# Reading a Minibinder's Interface with an Outer Membrane Barrel

The starting design is a helical minibinder of 94 residues that lies against the strands and loops of an outer membrane beta-barrel protein from Cytophagales.

Target sequence: MISSGLPIRLTGLLTVGLLLAGLSVHAQRRQVSADSTAPRSSARRMRQPLPENHPRAIQPGVRRPGIYFPQAPIPGRWRYSIGAVFTTTPPELTEEIRVSVPAIDFNLQRGISKHWFINSRIQTQIVQSNVGIGVRYAAPITDRLFVSAGDDMHVWFGALQIKDVFDSQAHGMQNFPNVSVGYRFTRDIQATIKGEAIIDAYYKSQVGNLSIERNAIRYNGLAVTFAVEQPLYDKKHVTLGFRAAYSSFNWQLWSLYDTFDRNLFYPQLIFGFIL

Starting binder: QLSLYERFRRYAKEADKKKEESPSVLFFRNKQIRMMLKAILIQLLEEKGIDPDKNINDLKNIDKDELIKQAKKQDYIRKHVNVDELVDFLYSEQ

Co-folded model of the target and the binder:
């Protein structure tokens, strides 16, 4: 039924993404910096407790790069990543062909206060894109254990026109209430488990001369993410993650409205470079 | 009970055996037709005040002749599939 041409194109996109990631890692090797941010000498006369920000102090006050790790950025500071998310489509929707659909993944975070931060995310695959913004609360439980809770709202859209074959476009909104638990194994290596609910707020599609519109709020399913974030060198960090979504709709398959009436499994691999 | 997707897939698989177009063209064409049929079914259910999310796979609430009529209004569907045959098949699998 499905030809080999479609899988070949998707495989090519995956290969290019991995090559670009490799080149980025190689290029980052040579940063040298003098550390001038530590407080100079004040309060060092006696057996004073170390300041919470001191390199040897207890870890909860130290902020490290991480997009998934549930620790707020320094207030007013930005945190950025660029990477890729590879989604395996369920065979129920692609029939005999399994494909891994790559997306370019941009993450942007800004600290608001000690515990509050804004999270933004853009995922794009040329014919379809997803943009989200959310607010999250994060707090340490112990010197190594961190938690967060938040809510992210996403808008997604897609359009594909193949003359005389396919003509469809769609957009919608999804809400992702989320919680995360993170553990800091060393001062530099961080692991996170994230759970999120997937709630549809809006769906509209145009297929030829017909349209489908859904304005009812509906529970679609859930997703769980496991991520590890660690240094590479010169203070650059990487994210490696796995997300398992069990839901009735995936925005990357926007043209397949059939998934709204049953849940399917969408495994995803996540790669990120934290700049 | 087979979903509407599975019933359509069964029909399309047999109908496509006679066609010479590439598998990629047939795949996207069938996706377009299925989405258009689903849009028609949702519209017909909503006109009756019936929740499409819970009733889309159950054609007993939709008049067969009305579905044929609405599907035939779409040039794209008529061009690529025998509407009477398709709808007869969908109702026979019910």
């Amino acid at each position: 039924m499905i030809s080999s041409g479609l899988p070949i194109r998707l495989t090519g996109l995956l290969t290019v993404g991995l090559l670009l990631a490799g080149l980025s890692v190689h290029a980052q090797r040579r940063q040298v910096s003098a550390d001038s941010t530590a407080p100079r000498s004040s309060a060092r006369r006696m057996r004073q407790p170390l300041p919470e920000n001191h390199p040897r102090a207890i870890q909860p006050g130290v902020r490290r790069p991480g997009i998934y790790f549930p620790q707020a950025p320094i207030p007013g500071r930005w945190r950025y990543s660029i990477g890729a998310v590879f989604t395996t489509t369920p065979p129920e929707l692609t029939e005999e062909i399994r494909v891994s659909v790559p997306a370019i993944d941009f993450n942007l975070q800004r600290g608001i206060s000690k515990h509050w931060f804004i999270n933004s995310r853009i995922q794009t695959q040329i014919v379809q894109s997803n943009v989200g913004i959310g607010v999250r609360y994060a707090a340490p439980i112990t010197d190594r254990l961190f938690v967060s809770a938040g809510d992210d709202m996403h808008v997604w859209f897609g359009a594909l026109q193949i003359k005389d074959v396919f003509d469809s476009q769609a957009h919608g909104m999804q809400n992702f209430p989320n919680v995360s638990v993170g553990y800091r194994f060393t001062r530099d290596i961080q692991a996170t488990i994230k759970g999120e609910a997937i709630i549809d707020a809006y769906y509209k599609s145009q297929v030829g001369n017909l349209s489908i519109e859904r304005n009812a709020i509906r529970y679609n399913g859930l997703a769980v993410t496991f991520a590890v974030e660690q240094p590479l060198y010169d203070k650059k960090h990487v994210t490696l993650g796995f997300r398992a979504a069990y839901s009735s709709f995936n925005w990357q398959l926007w043209s397949l409205y059939d998934t709204f009436d049953r849940n399917l499994f969408y495994p995803q691999l996540i790669f990120g470079f934290i700049l | 009970q087979l979903s509407l997707y599975e019933r359509f897939r069964r029909y399309a698989k047999e109908a496509d055996k006679k066609k010479e177009e590439s598998p990629s063209v047939l795949f996207f064409r069938n996706k377009q037709i299925r989405m258009m049929l689903k849009a028609i079914l949702i519209q017909l259910l909503e006109e009756k005040g019936i929740d499409p999310d819970k009733n889309i796979n159950d054609l007993k609430n939709i008049d067969k002749d009305e579905l044929i009529k609405q599907a035939k209004k779409q040039d794209y569907i008529r061009k690529h599939v025998n509407v009477d045959e398709l709808v007869d098949f969908l109702y026979s699998e019910q």

The binder's second helix makes most of the contacts, running from target Val165 and Phe166 past Val207, Leu210 and Ile212. Its first helix reaches target Glu92, Glu95 and Glu96. Every structure and outcome here is computed, and none comes from an experiment.

Each variant is compared with the parent sequence, the best design so far. Substituted residues always belong to the binder.

## 1. Positions 5 and 28

Tyr5 packs on target Glu92 and Asp258, and Phe28 on target Leu160, Ile162 and Phe166. What follows from Tyr5 to Asn and Phe28 to Gly?

Prediction: Expected affinity is about unchanged, and the parent sequence stays. Asn5 keeps tyrosine's hydrogen bond to the target's Glu92 backbone, while Gly28 only grazes the target. The contacts do not explain why losing that packing costs so little.

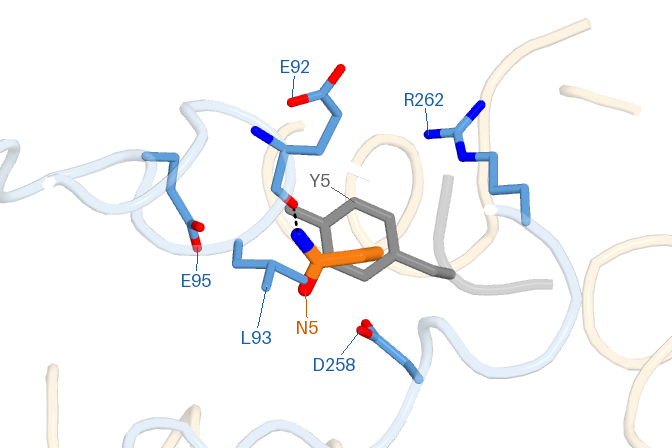
Tyr5 to Asn near target Glu92 and Asp258, with the old side chain gray, the new one orange and target residues blue. The close-ups each come from a single predicted structure, whose polar contacts are dashed; the text counts only contacts that most of the models share.

## 2. Positions 29, 32, 34 and 38

Arg29 grazes target Val165, Gln32 contacts target Phe166 and Asp167, and Arg34 and Lys38 form salt bridges with target Asp258. How does the binder fare with Arg29 to Ile, Gln32 to Phe, Arg34 to Tyr and Lys38 to His?

Prediction: The set is expected to enhance affinity and becomes the parent sequence. Ile29 packs on target Val165, Phe32 extends to Val207 and Gly208, and His38 meets Phe260. Tyr34 has no steady partner. Burying nonpolar surface may outweigh the lost salt bridges, though no single substitution can take the credit.

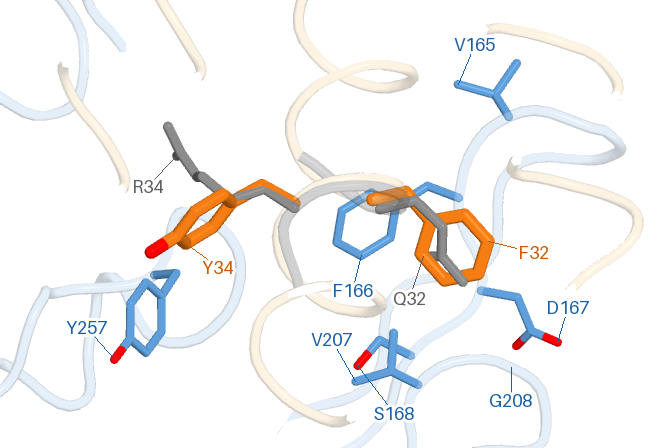
Gln32 to Phe and Arg34 to Tyr, with target Phe166, Asp167, Val207 and Tyr257.

## 3. Positions 27 and 74

Phe27 rests on target Thr94, Ile97 and Leu256, and Gln74 on target Leu210. What do Phe27 to Tyr and Gln74 to Thr do?

Prediction: By the model, this variant is far less likely to bind. It has no reliable placement, so new contacts cannot be read. The added hydroxyl may suit its largely nonpolar neighbors poorly, or threonine may be too short.

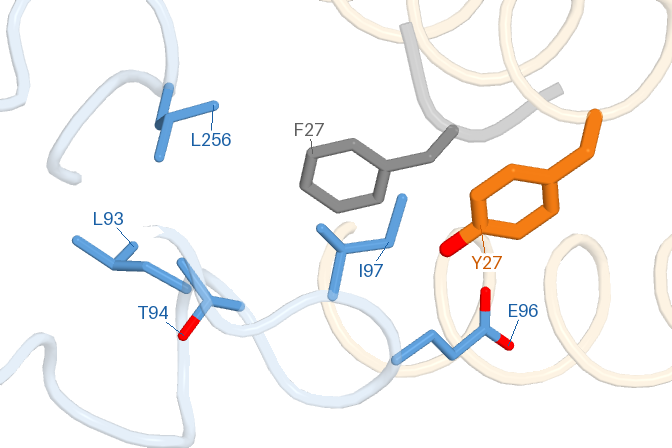
Phe27 to Tyr, overlaid on the parent's pose near target Thr94, Ile97 and Leu256.

## 4. Positions 27, 28, 32 and 76

Phe27 touches target Ile97, Phe28 and Phe32 share target Phe166, and Tyr76 hydrogen-bonds to the target backbone at Asp164 and Val165. What happens with Phe27 to Ile, Phe28 to Tyr, Phe32 to Ile and Tyr76 to Lys?

Prediction: The combination is expected to reduce affinity sharply, and the binder's position becomes uncertain. Changing so many aromatic contacts together plausibly disrupts the fit.

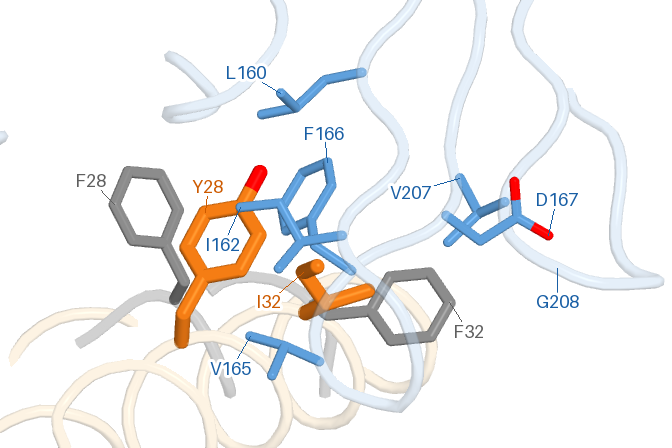
Phe28 to Tyr and Phe32 to Ile, overlaid on the parent's pose near target Leu160, Phe166 and Val207.

## 5. Positions 27, 32, 43 and 80

Phe27 and Phe32 pack as before, Gln43 hydrogen-bonds to the target's Ser211 backbone, and His80 brushes target Asp164. Where do Phe27 to Leu, Phe32 to Gln, Gln43 to His and His80 to Phe lead?

Prediction: Binding is much less likely in the model, which finds no convincing arrangement. The starting design docks with Gln32, so that reversal alone is an unlikely explanation. Replacing Phe27 is a recurring suspect, though never tested alone.

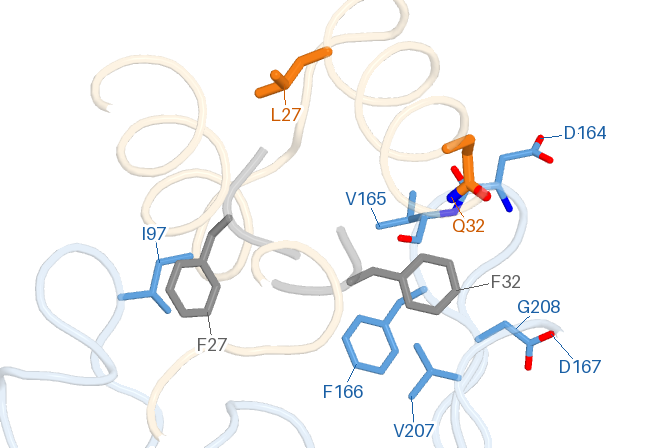
Phe32 to Gln and Phe27 to Leu, overlaid on the parent's pose near target Ile97, Phe166 and Val207.

## 6. Positions 34, 39, 43 and 76

Tyr34 lacks a steady partner, Ala39 sits against target Leu210 and Ile212, and Gln43 and Tyr76 bond to the target backbone. What comes of Tyr34 to Trp, Ala39 to Lys, Gln43 to Arg and Tyr76 to Leu?

Prediction: Expected affinity falls steeply. Lys39 gains a salt bridge with target Asp258, but puts a long, charged side chain among nonpolar ones. Arg43 and Leu76 lose the backbone bonds, and Trp34 only skims target Thr259. Crowding and lost hydrogen bonds may outweigh the new charge pair.

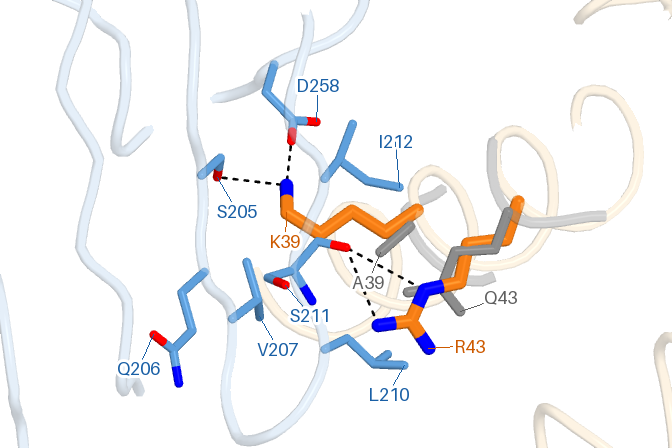
Ala39 to Lys and Gln43 to Arg, with target Leu210, Ser211, Ile212 and Asp258.

## 7. Positions 24 and 74

Ser24 lightly touches target Ile97, and Gln74 lies on target Leu210. What is the effect of Ser24 to Trp and Gln74 to Tyr?

Prediction: The model makes this variant far less likely to bind and cannot place it reliably. Either large ring might be hard to accommodate.

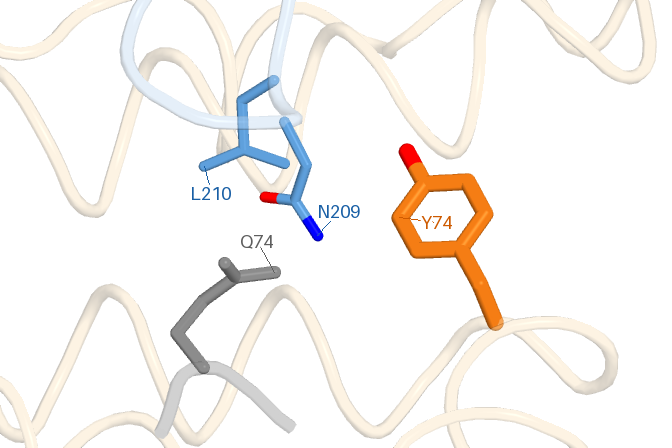
Gln74 to Tyr, overlaid on the parent's pose beside target Asn209 and Leu210.

## 8. Positions 40 and 76

Ile40 packs on target Leu210, while Tyr76 covers target Val165 and bonds to its backbone. How do Ile40 to Phe and Tyr76 to Asn compare?

Prediction: They are expected to reduce affinity greatly, leaving no dependable pose. Phe40 may be too bulky, and asparagine, like lysine and leucine, probably cannot reproduce tyrosine's combination of ring and hydroxyl.

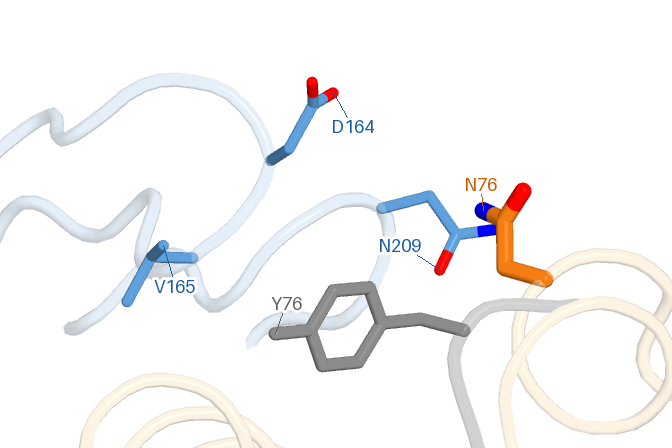
Tyr76 to Asn, overlaid on the parent's pose near target Asp164 and Val165.

## 9. Positions 31 and 42

Lys31 hydrogen-bonds to the target backbone at Leu93 and Leu256, and Ile42 packs on target Ile212. What about Lys31 to Gln and Ile42 to Val?

Prediction: This variant is more likely to bind, by the model, and becomes the parent sequence. Gln31 packs on target Phe166 and hydrogen-bonds to Ser255, while Val42 still meets Ile212. Binder Ser3 and Glu6 also gain packing on target Phe260. A neutral amide and a smaller side chain may let the binder settle better, but their effects cannot be separated.

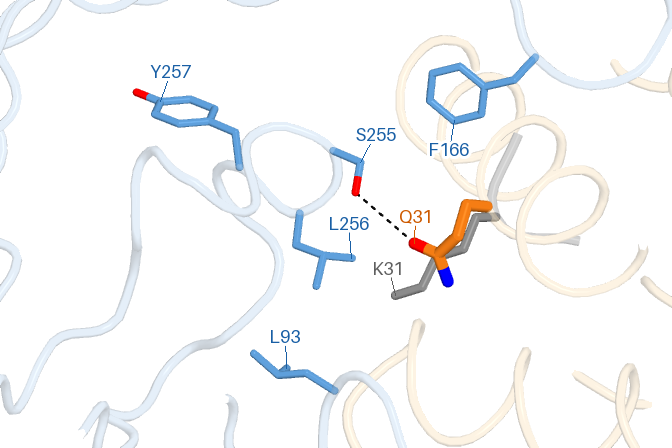
Lys31 to Gln, with target Leu93, Phe166, Ser255 and Leu256.

## 10. Positions 9 and 34

Arg9 forms a salt bridge with target Glu96, and Tyr34 now packs on target Leu256 and hydrogen-bonds to Thr259. What results from Arg9 to Leu and Tyr34 to Phe?

Prediction: A large drop in affinity is expected. Phe34 keeps the packing without the hydrogen bond, and Leu9 hardly reaches the target. Losing either polar interaction could be responsible.

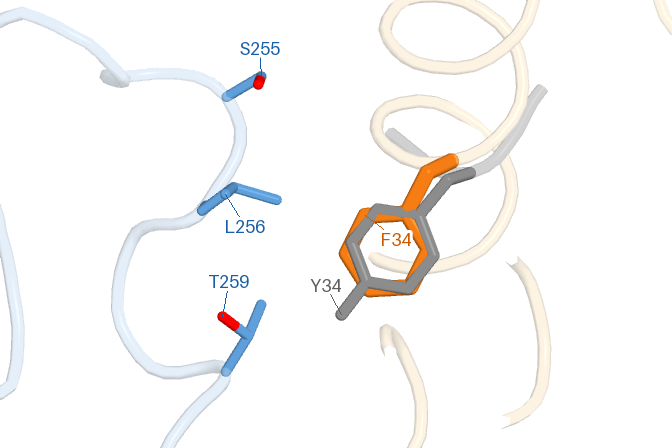
Tyr34 to Phe, with target Leu256 and Thr259.

## 11. Positions 24 and 36

Ser24 now has no lasting contact, and Met36 packs on target Val207 and Leu210. How does the design respond to Ser24 to Leu and Met36 to Leu?

Prediction: The variant is about as likely to bind, by the model, so the parent sequence stays. Leu24 finds no steady partner and Leu36 covers the same target residues, suggesting that either nonpolar side chain serves at 36.

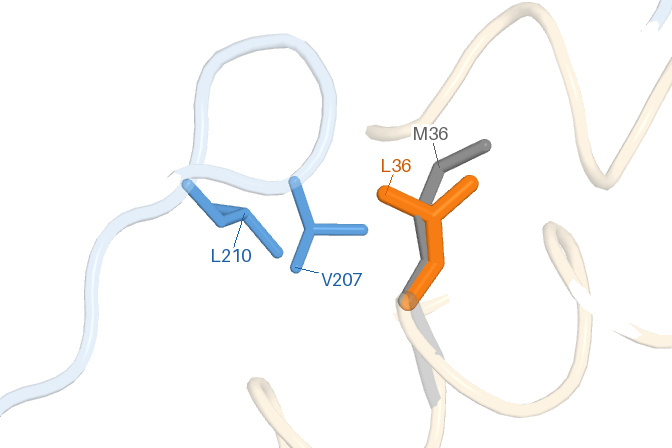
Met36 to Leu, with target Val207 and Leu210.

## 12. Positions 6 and 34

Glu6 packs on target Phe260 and pairs with Arg262, while Tyr34 contacts target Leu256 and Thr259. What do Glu6 to Pro and Tyr34 to Arg bring?

Prediction: Modelled binding becomes far less likely, with no trustworthy placement. Proline removes the charge and may distort the first helix. Arg34 was compatible with the starting pose, though tyrosine's newer contacts may be missed.

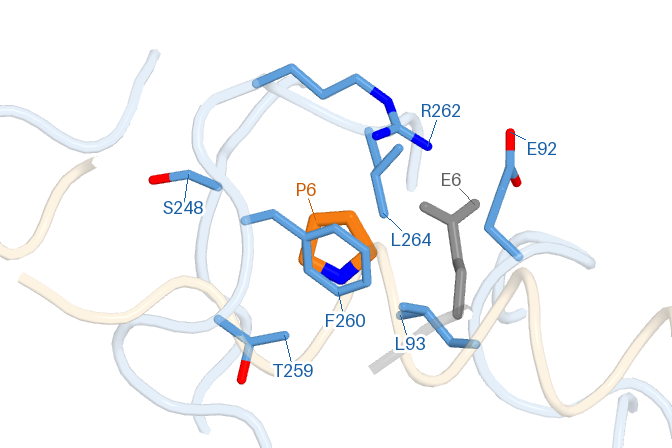
Glu6 to Pro, overlaid on the parent's pose near target Phe260 and Arg262.

## 13. Positions 29 and 74

Ile29 packs on target Val165, and Gln74 lies on target Leu210 while hydrogen-bonding to Asn209. What happens with Ile29 to Phe and Gln74 to Leu?

Prediction: The pair is expected to reduce affinity. Phe29 only brushes target Val165, and Leu74 keeps its packing but loses the hydrogen bond. Either change could loosen the fit.

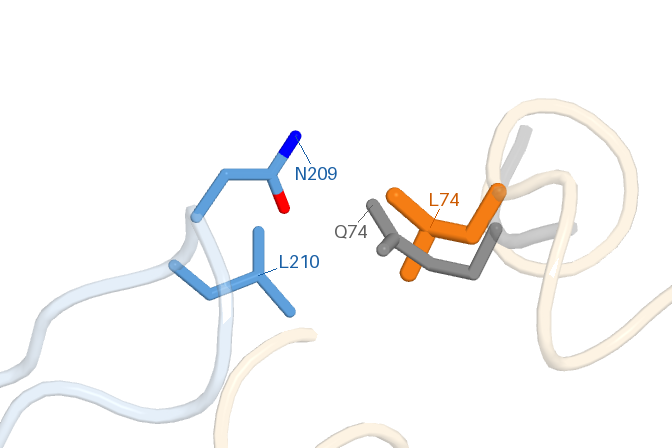
Gln74 to Leu, with target Asn209 and Leu210.

## 14. Positions 1, 14, 38 and 74

Gln1 grazes target Arg262, Glu14 has no steady partner, His38 bonds to the target's Tyr257 backbone, and Gln74 bonds to target Asn209. What follows from Gln1 to Gly, Glu14 to Lys, His38 to Glu and Gln74 to Glu?

Prediction: The model finds this variant less likely to bind. Glu38 gains hydrogen bonds around target Thr259 but sits near the like-charged Asp258, and Glu74 loses the bond to Asn209. Repulsion and that loss may both contribute, since positions 1 and 14 remain largely uninvolved.

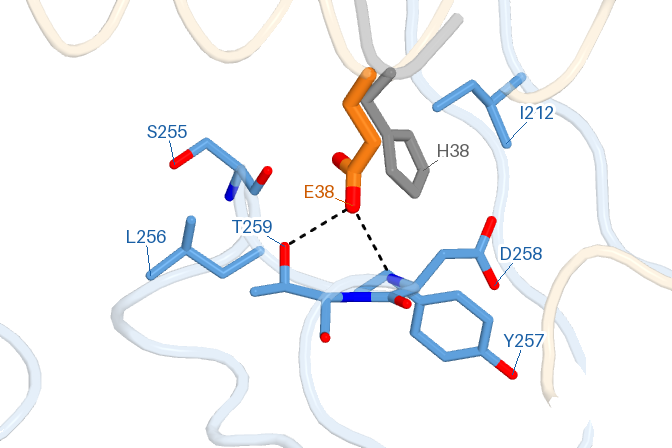
His38 to Glu, with target Tyr257, Asp258 and Thr259.

## What this target wants

The best design is variant 9, which also carries the substitutions of variant 2. Its interface is confidently modelled, and it is predicted to be far more likely to bind than the starting design.

Final binder: QLSLYERFRRYAKEADKKKEESPSVLFFINQFIYMMLHAILVQLLEEKGIDPDKNINDLKNIDKDELIKQAKKQDYIRKHVNVDELVDFLYSEQ

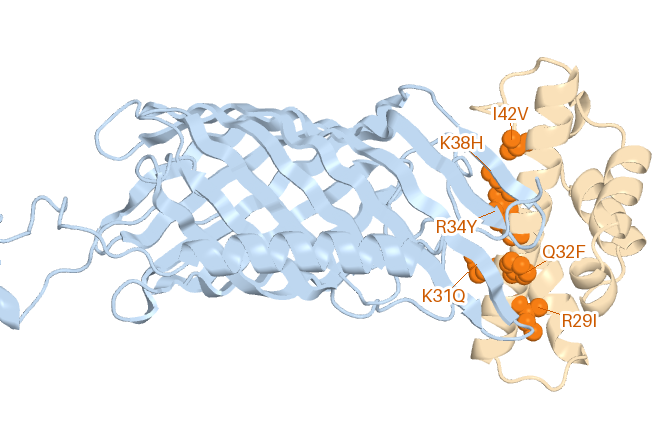
The final complex, with the target pale blue, the binder pale orange and side chains that differ from the start as orange spheres.

The predictions favor a largely nonpolar face on the binder's second helix. Ile29, Phe32, Met35 and methionine or leucine at 36 cover target Val165, Phe166, Val207 and Leu210. Compact Ala39, Ile40 and Val42 continue along target Leu210 and Ile212, and Phe27 meets target Ile97.

Around that face, they favor side chains that hydrogen-bond: binder Gln31, Tyr34, His38, Gln43, Gln74 and Tyr76. Binder Glu6 and Arg9 supply opposite charges to target Arg262 and Glu96.

Most of this evidence comes from combined substitutions. Within that limit, the predictions argue against replacing binder Phe27, Tyr34, Gln74 or Tyr76, adding bulk at 39 or 40, putting proline in the first helix, or placing an acid at 38 beside target Asp258.